# Fitting a minibinder to a Chloroflexota copper chaperone

The surface to be covered on this copper chaperone from Chloroflexota consists of a helix, the loop after it and parts of a neighboring helix and strand. It presents an exposed phenylalanine among charged side chains. The binder, a 94-residue miniprotein, faces it with its first and third helices.

Target sequence, possibly one domain of the protein: MQKTFTIPTISCNHCLMSIKRELKFVDGVDYIDGHVEAKTVLVSYTSDAALDQARAALAEAGYAPTN

Starting binder: SEAEDEALLAIVEAKIDFFDDIREELAKIIAAAAGEKSPDHAEALAKRILNDPEASPEAVEAARLYLRVQEILRPLKRRHRRIRERLRRWRAQQ

A model of the two together, with the target as the first chain:
């Protein structure tokens, strides 16, 4: 299952590196790709619970998705 | 204590970093063996390779190792979450 997060606080490649690192620690979620200009991150996930945990981890890090 | 939990978190993060690097390399091997351009969905590809009687011994070994590394990572990530939650609660008391 895949999800594209829209994350308005993305401004540079360092933001994507930080997001990838935060997602590394979430079970059941993998970082696939990120786009600075579009302010998006593509992830794969194994369950809705894993996706919720990813959303929460990103929000705590200052990268709250709108979706 | 906060200092103890911070040290534990750093240790767990280092272990996750180590095994996740191995997982990523195995995912590339699995994708190549399956004829895929991307290592995305490597767990599904690994399971497919293990059920494929024509899969090479190298592909089977990489698939088996990938799944084993996933089993190592899961409890480490659960421990990471528990330590993060404990630190959050401690800091909220201050």
């Amino acid at each position: 299952m895949q999800k594209t997060f829209t994350i308005p606080t993305i401004s540079c490649n360092h933001c994507l590196m930080s997001i990838k690192r935060e997602l590394k620690f979430v079970d059941g979620v993998d970082y696939i790709d990120g786009h600075v200009e579009a302010k998006t991150v593509l992830v794969s996930y194994t369950s809705d619970a894993a996706l919720d945990q990813a959303r929460a981890a990103l929000a705590e890090a200052g990268y709250a998705p709108t979706n | 204590s906060e200092a103890e939990d911070e040290a534990l978190l750093a240790i767990v993060e280092a272990k996750i970093d180590f095994f996740d690097d191995i997982r990523e390399e195995l995912a590339k091997i699995i994708a190549a063996a399956a004829g895929e351009k991307s290592p995305d969905h490597a767990e599904a590809l690994a399971k497919r390779i293990l059920n494929d009687p024509e899969a090479s011994p190298e592909a089977v070994e990489a698939a088996r190792l990938y799944l084993r590394v996933q089993e190592i990572l899961r409890p480490l990530k659960r421990r990471h979450r528990r330590i993060r939650e404990r630190l959050r609660r401690w800091r909220a008391q201050q």

Every structure and outcome here is computed, so effects on binding are plausible estimates rather than measurements. Each step makes substitutions in the running best, initially the starting binder.

## Valine in place of Glu24, histidine in place of Arg88

Against the running best, this variant is at a large disadvantage in predicted binding. Binder Arg88 forms a salt bridge with target Glu60, while binder Glu24 has no steady partner. Shorter, mostly neutral histidine probably cannot keep that bridge, but the variant has no reliable placement to confirm this.

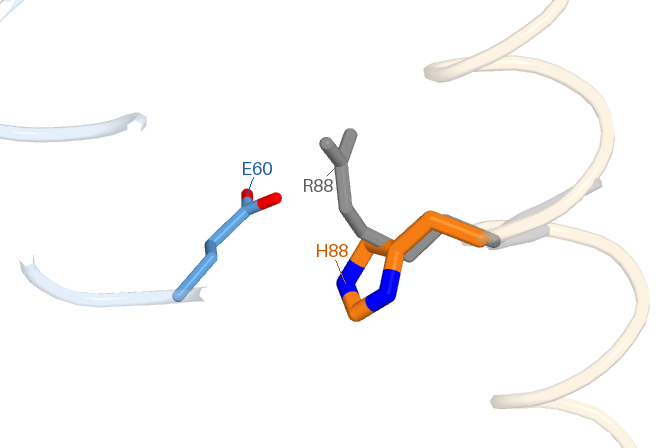
Histidine in place of Arg88 near target Glu60, overlaid on the earlier pose, with the old side chain gray, the new one orange and target residues blue. Dashes in these pictures mark polar contacts in a single prediction; the discussion ignores those that don't recur across predictions.

## Tyrosine in place of Asp17, tyrosine in place of Lys77

In simulations, the double tyrosine variant binds far less favorably than the running best, and its position is uncertain. Binder Asp17 pairs with target Arg21 and Lys24. Binder Lys77 hydrogen-bonds to the backbone of target Lys24 and lies against Phe25 and Asp27. Bulky, uncharged rings may suit either site poorly.

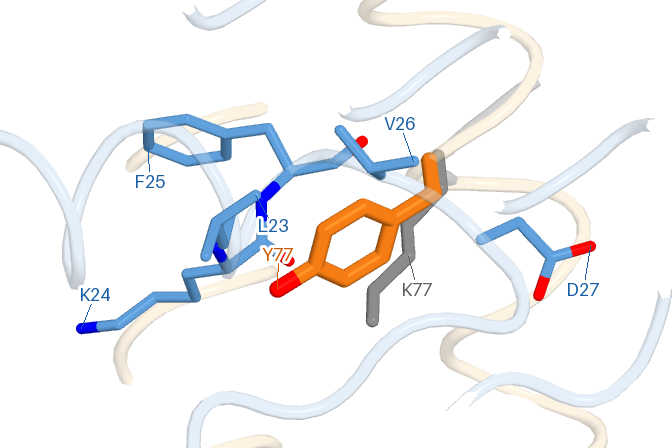
Tyrosine in place of Lys77, overlaid on the earlier pose beside target Lys24, Phe25 and Asp27.

## Serine in place of Asp20, alanine in place of Asp40

This pair brings essentially no predicted change from the running best and is not kept. Binder Ser20 rests against target Lys24 as aspartate does. In a binder loop, Asp40 only grazes target Gln2 and Ile32, whereas alanine settles against Ile32. Neither acid seems essential here.

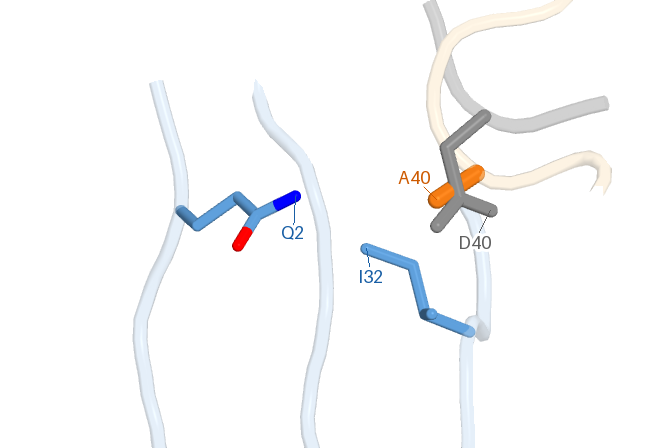
Alanine in place of Asp40, with target Gln2 and Ile32.

## Serine in place of Arg74, histidine in place of Arg81

Predicted binding improves, and both substitutions enter the running best. On the third helix, Arg74 only brushes target Asp27, but serine hydrogen-bonds to it, and binder Arg78 gains a salt bridge there. Binder His81 keeps arginine's hydrogen bond to target Gln53 and adds packing. Either site could supply the gain.

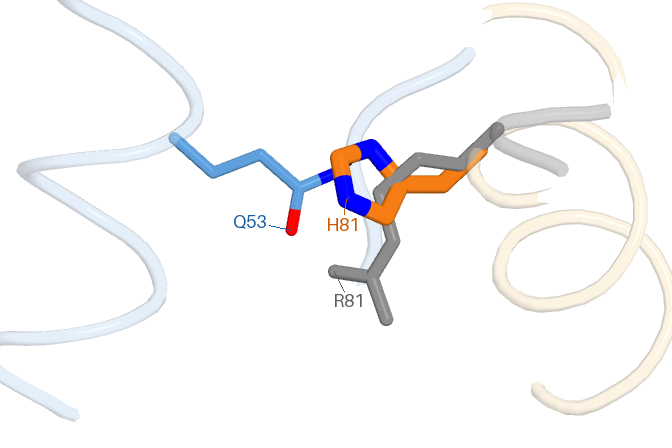
Histidine in place of Arg81, with target Gln53.

## Aspartate in place of Glu13, valine in place of Lys77

The running best has a large predicted advantage over this variant, which finds no dependable pose. Binder Glu13 and Lys77 both lie against target Phe25. Shortening them may uncover the ring, and valine's side chain cannot hydrogen-bond to the target backbone.

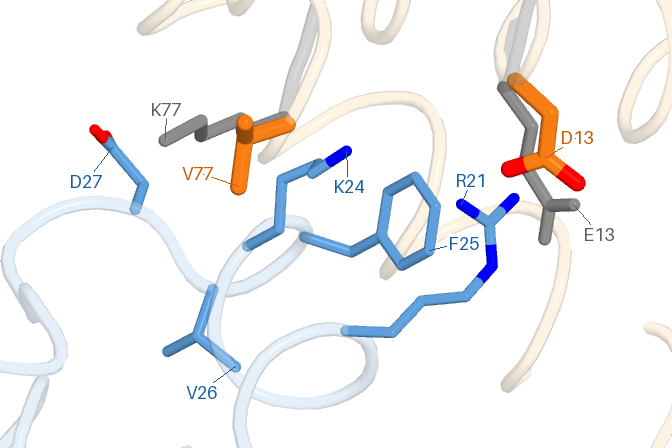
Valine in place of Lys77 and aspartate in place of Glu13, overlaid on the earlier pose around target Lys24 and Phe25.

## Tyrosine in place of Lys77, tryptophan in place of His80

Modelled with the target, this variant binds far less favorably than the running best. Binder Lys77 and His80, a helical turn apart, both touch target Phe25. Larger rings might crowd it, although no trustworthy pose emerges to show this.

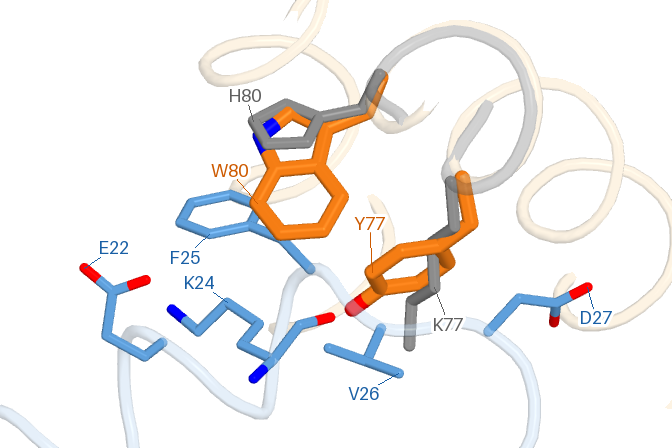
Tyrosine in place of Lys77 and tryptophan in place of His80, overlaid on the earlier pose near target Phe25 and Asp27.

## Aspartate in place of Glu13, leucine in place of Arg88

The prediction is a large regression, with no settled placement. Aspartate may fall short of target Phe25, which binder Glu13 reaches. Binder Arg88 now only skims target Glu60, but leucine would remove any remaining charge attraction.

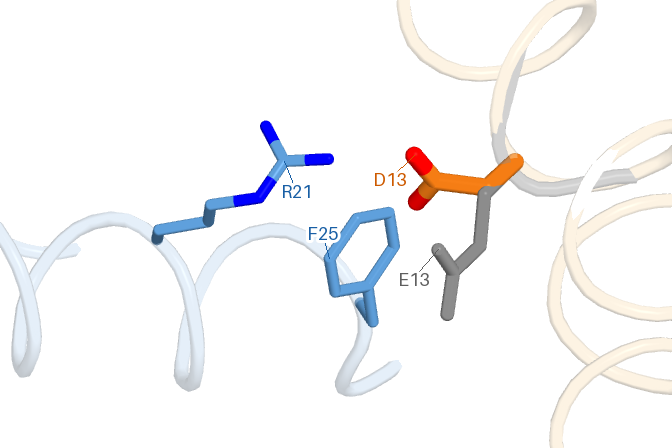
Aspartate in place of Glu13, overlaid on the earlier pose with target Arg21 and Phe25.

## Leucine in place of Glu24, leucine in place of Ser74

Binding is predicted to be severely impaired, and the pose becomes uncertain. Binder Glu24 lies at the edge of contact with target Lys20, and binder Ser74 hydrogen-bonds to target Asp27. Leucine offers neither charged residue a polar partner, which may explain the loss.

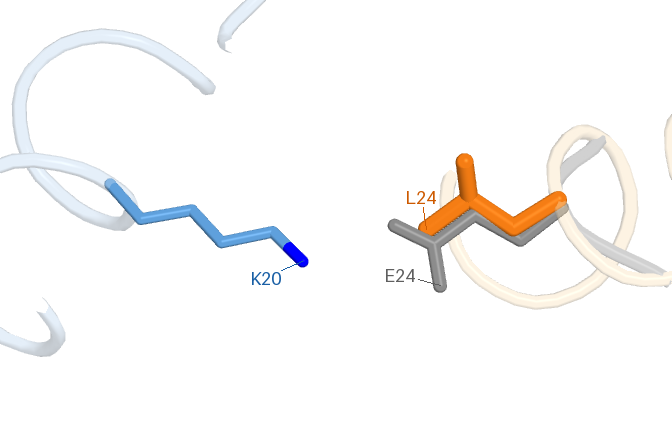
Leucine in place of Glu24, overlaid on the earlier pose near target Lys20.

## Aspartate in place of Ile16, tyrosine in place of Lys77

The computed comparison strongly favors the running best, and the variant cannot be placed reliably. Binder Ile16 sits against target Lys24 and Phe25, so aspartate would put a charge beside the ring. With binder Lys77 also replaced, the causes cannot be separated.

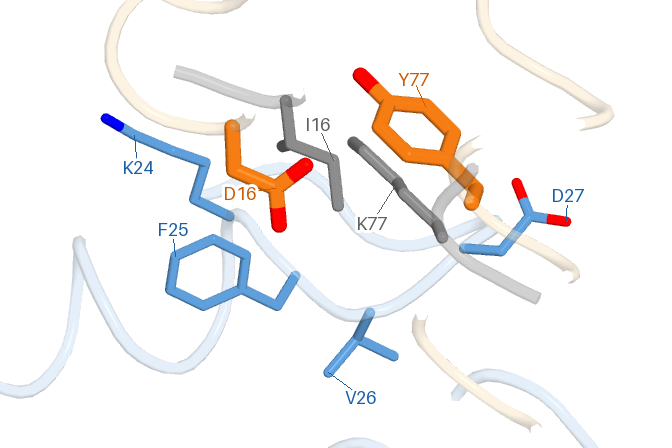
Tyrosine in place of Lys77 and aspartate in place of Ile16, overlaid on the earlier pose by target Lys24 and Phe25.

## Tyrosine in place of Lys77, leucine in place of His80

In simulations, this variant binds far less favorably than the running best, without a convincing pose. Both original residues touch target Phe25. Leucine at binder position 80 fares as tryptophan does, casting suspicion on the shared Tyr77, though it is never tested alone.

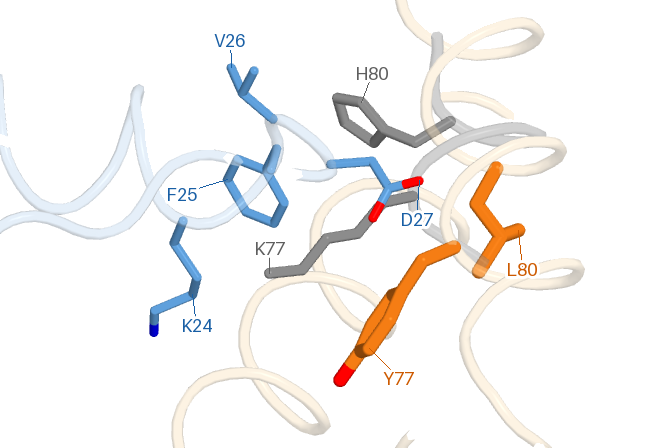
Tyrosine in place of Lys77 and leucine in place of His80, overlaid on the earlier pose near target Phe25 and Asp27.

## Asparagine in place of Asp17, alanine in place of Asp40

This pair is a predicted improvement and becomes the running best. Binder Asn17 trades salt bridges with target Arg21 and Lys24 for a hydrogen bond to Lys24, while binder Glu24 gains a bridge to target Lys20. Binder position 40 stays marginal to target Ile32. Position 17 apparently needs no charge, but neither substitution can take sole credit.

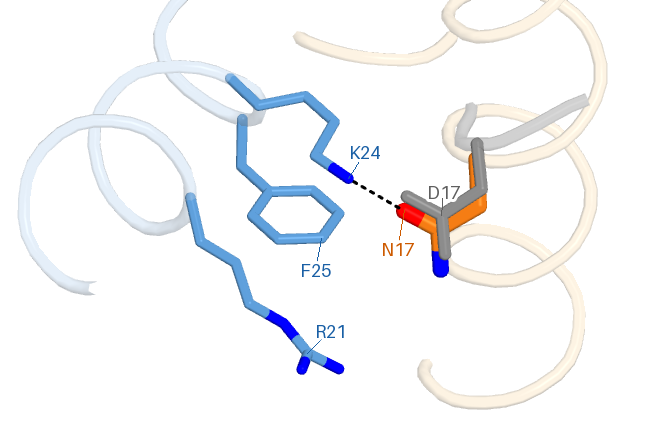
Asparagine in place of Asp17, with target Arg21, Lys24 and Phe25.

## Asparagine in place of Arg23, methionine in place of Ala27

Predicted binding is impaired, so the running best stands. Neither of these first-helix positions touches the target steadily before or after, leaving the decline unexplained by contacts.

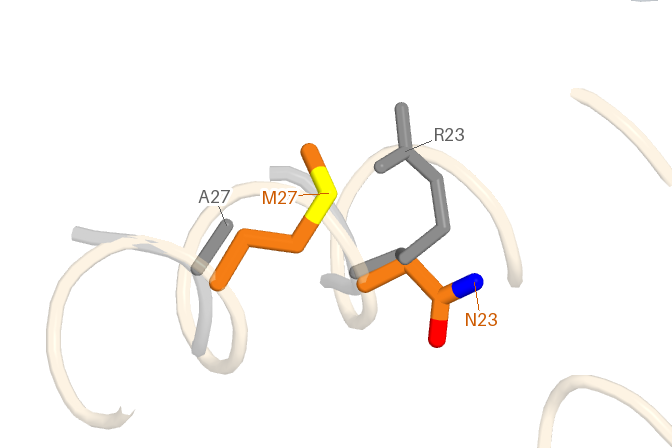
Asparagine in place of Arg23 and methionine in place of Ala27, with no target residue close enough to draw.

## Asparagine in place of Arg84, lysine in place of Arg88

The running best keeps a wide predicted lead, and the variant's pose is unresolved. Binder Arg84 forms salt bridges with target Glu22 and Glu60, and binder Arg88 with Glu60. Asparagine loses the charge and lysine the broad guanidinium tip, plausibly loosening the hold on this acidic patch.

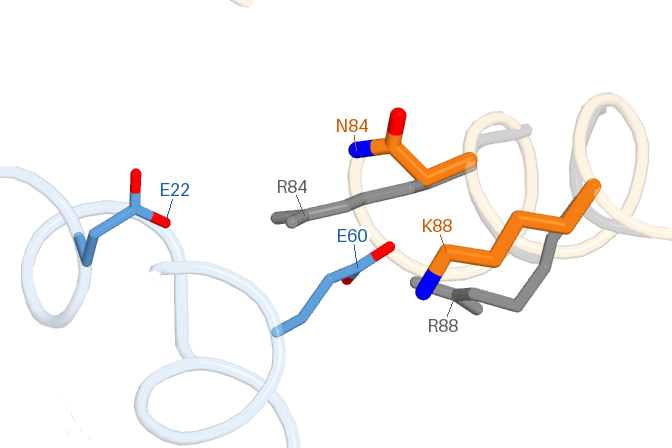
Asparagine in place of Arg84 and lysine in place of Arg88, overlaid on the earlier pose with target Glu22 and Glu60.

## Arginine in place of Gln70, arginine in place of His81

In the modelled complex, this variant binds more favorably than the running best and succeeds it. Binder Gln70 scarcely reaches target Asp30, whereas arginine forms a salt bridge. The restored binder Arg81 packs against target Gln53 without histidine's hydrogen bond. The new bridge is the likelier contributor, though it is not isolated.

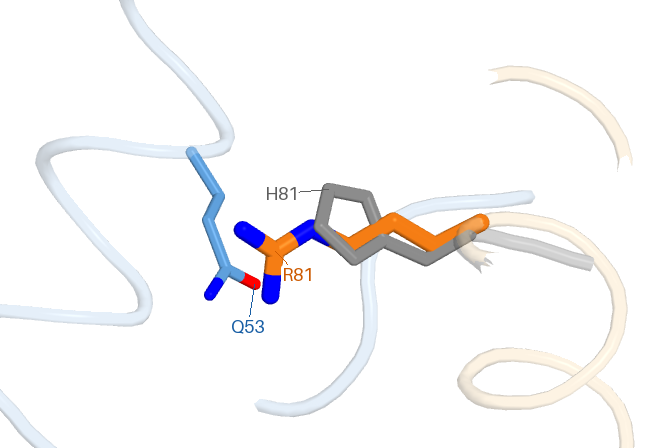
Arginine in place of His81, with target Gln53.

## Phenylalanine in place of Asp20, lysine in place of Arg81

The result is a steep predicted regression, with no credible placement. Binder Asp20 rests on target Lys24, where phenylalanine may be too bulky. Lysine lacks the flat group that both arginine and histidine can offer target Gln53.

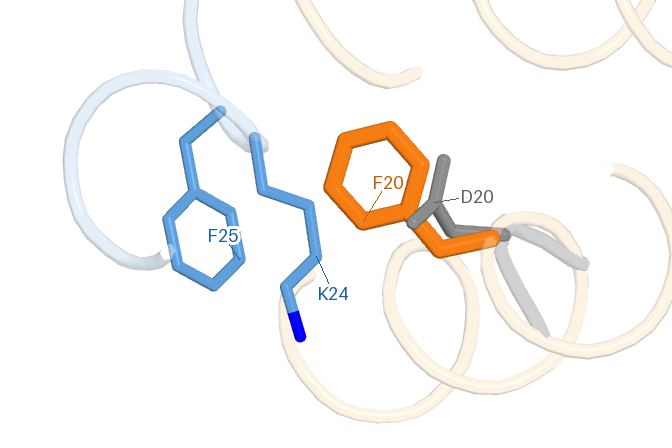
Phenylalanine in place of Asp20, overlaid on the earlier pose with target Lys24 and Phe25.

## Methionine in place of Ala27, methionine in place of Pro39

Predicted binding is preserved, and the running best stays. Neither position has a steady target contact before or after. Binder Glu43 no longer sits near the like-charged target Asp30, with no evident benefit.

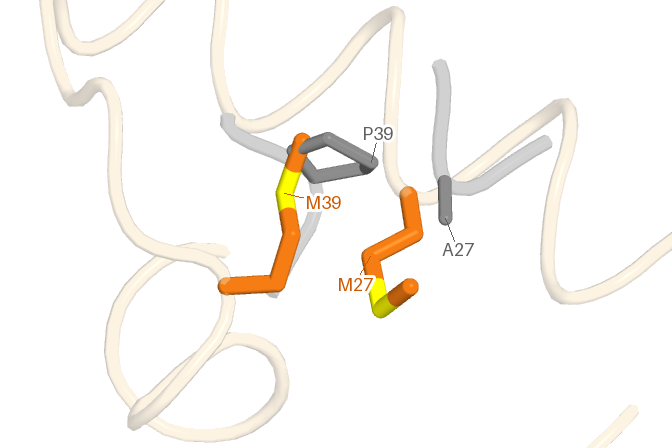
Methionine in place of both Ala27 and Pro39, with no target residue close enough to draw.

## Serine in place of Asp20, methionine in place of Ala27

This variant trails the running best by a large predicted margin. Binder Ser20 still touches target Lys24, and binder Met27 finds no steady partner. At target Asp30, binder Arg23 gains a salt bridge and binder Glu43 ceases to be close. These contacts do not explain the drop, and each substitution appears earlier in a tied variant.

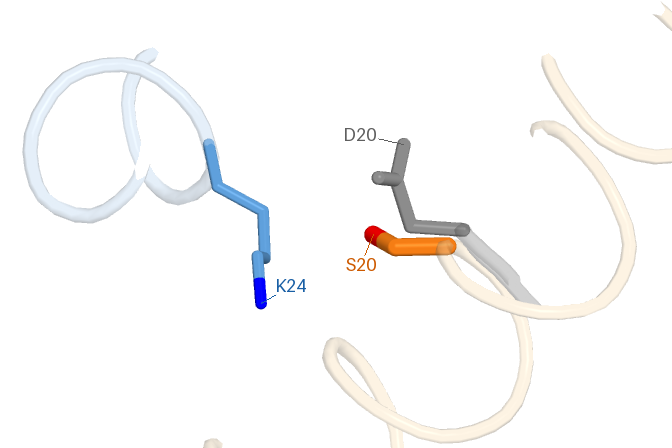
Serine in place of Asp20, with target Lys24.

## The final design and what this target wants

The best design carries Asn17, Ala40, Arg70 and Ser74, with position 81 back at arginine. It is predicted to bind far better than the starting binder, with a confidently modelled interface.

Final binder: SEAEDEALLAIVEAKINFFDDIREELAKIIAAAAGEKSPAHAEALAKRILNDPEASPEAVEAARLYLRVREILSPLKRRHRRIRERLRRWRAQQ

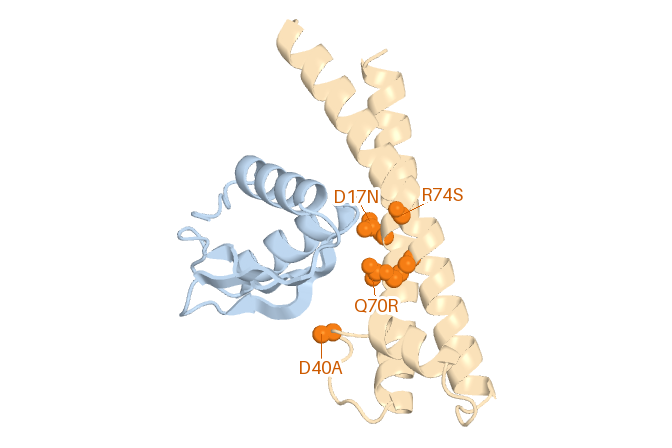
The whole final complex, with the target pale blue, the binder pale orange and side chains that differ from the start as orange spheres.

Because substitutions come in pairs, preferences at single positions are inferences. The predictions favor surrounding target Phe25 with binder Glu13, Ile16, Lys77 and His80, combining hydrocarbon packing with a lysine that reaches the target backbone. Beside target Lys24, they favor compact polar residues, binder Asn17 and Asp20, with binder Glu24 meeting target Lys20.

Along the third helix, they favor positive or hydrogen-bonding side chains: Arg70 for target Asp30, Ser74 and Arg78 for target Asp27, arginine or histidine at 81 for target Gln53, and Arg84 and Arg88 for target Glu60.

The predictions argue against replacing binder Lys77 or Arg88, shortening binder Glu13, or putting bulky or greasy side chains where polar ones meet the target's charges.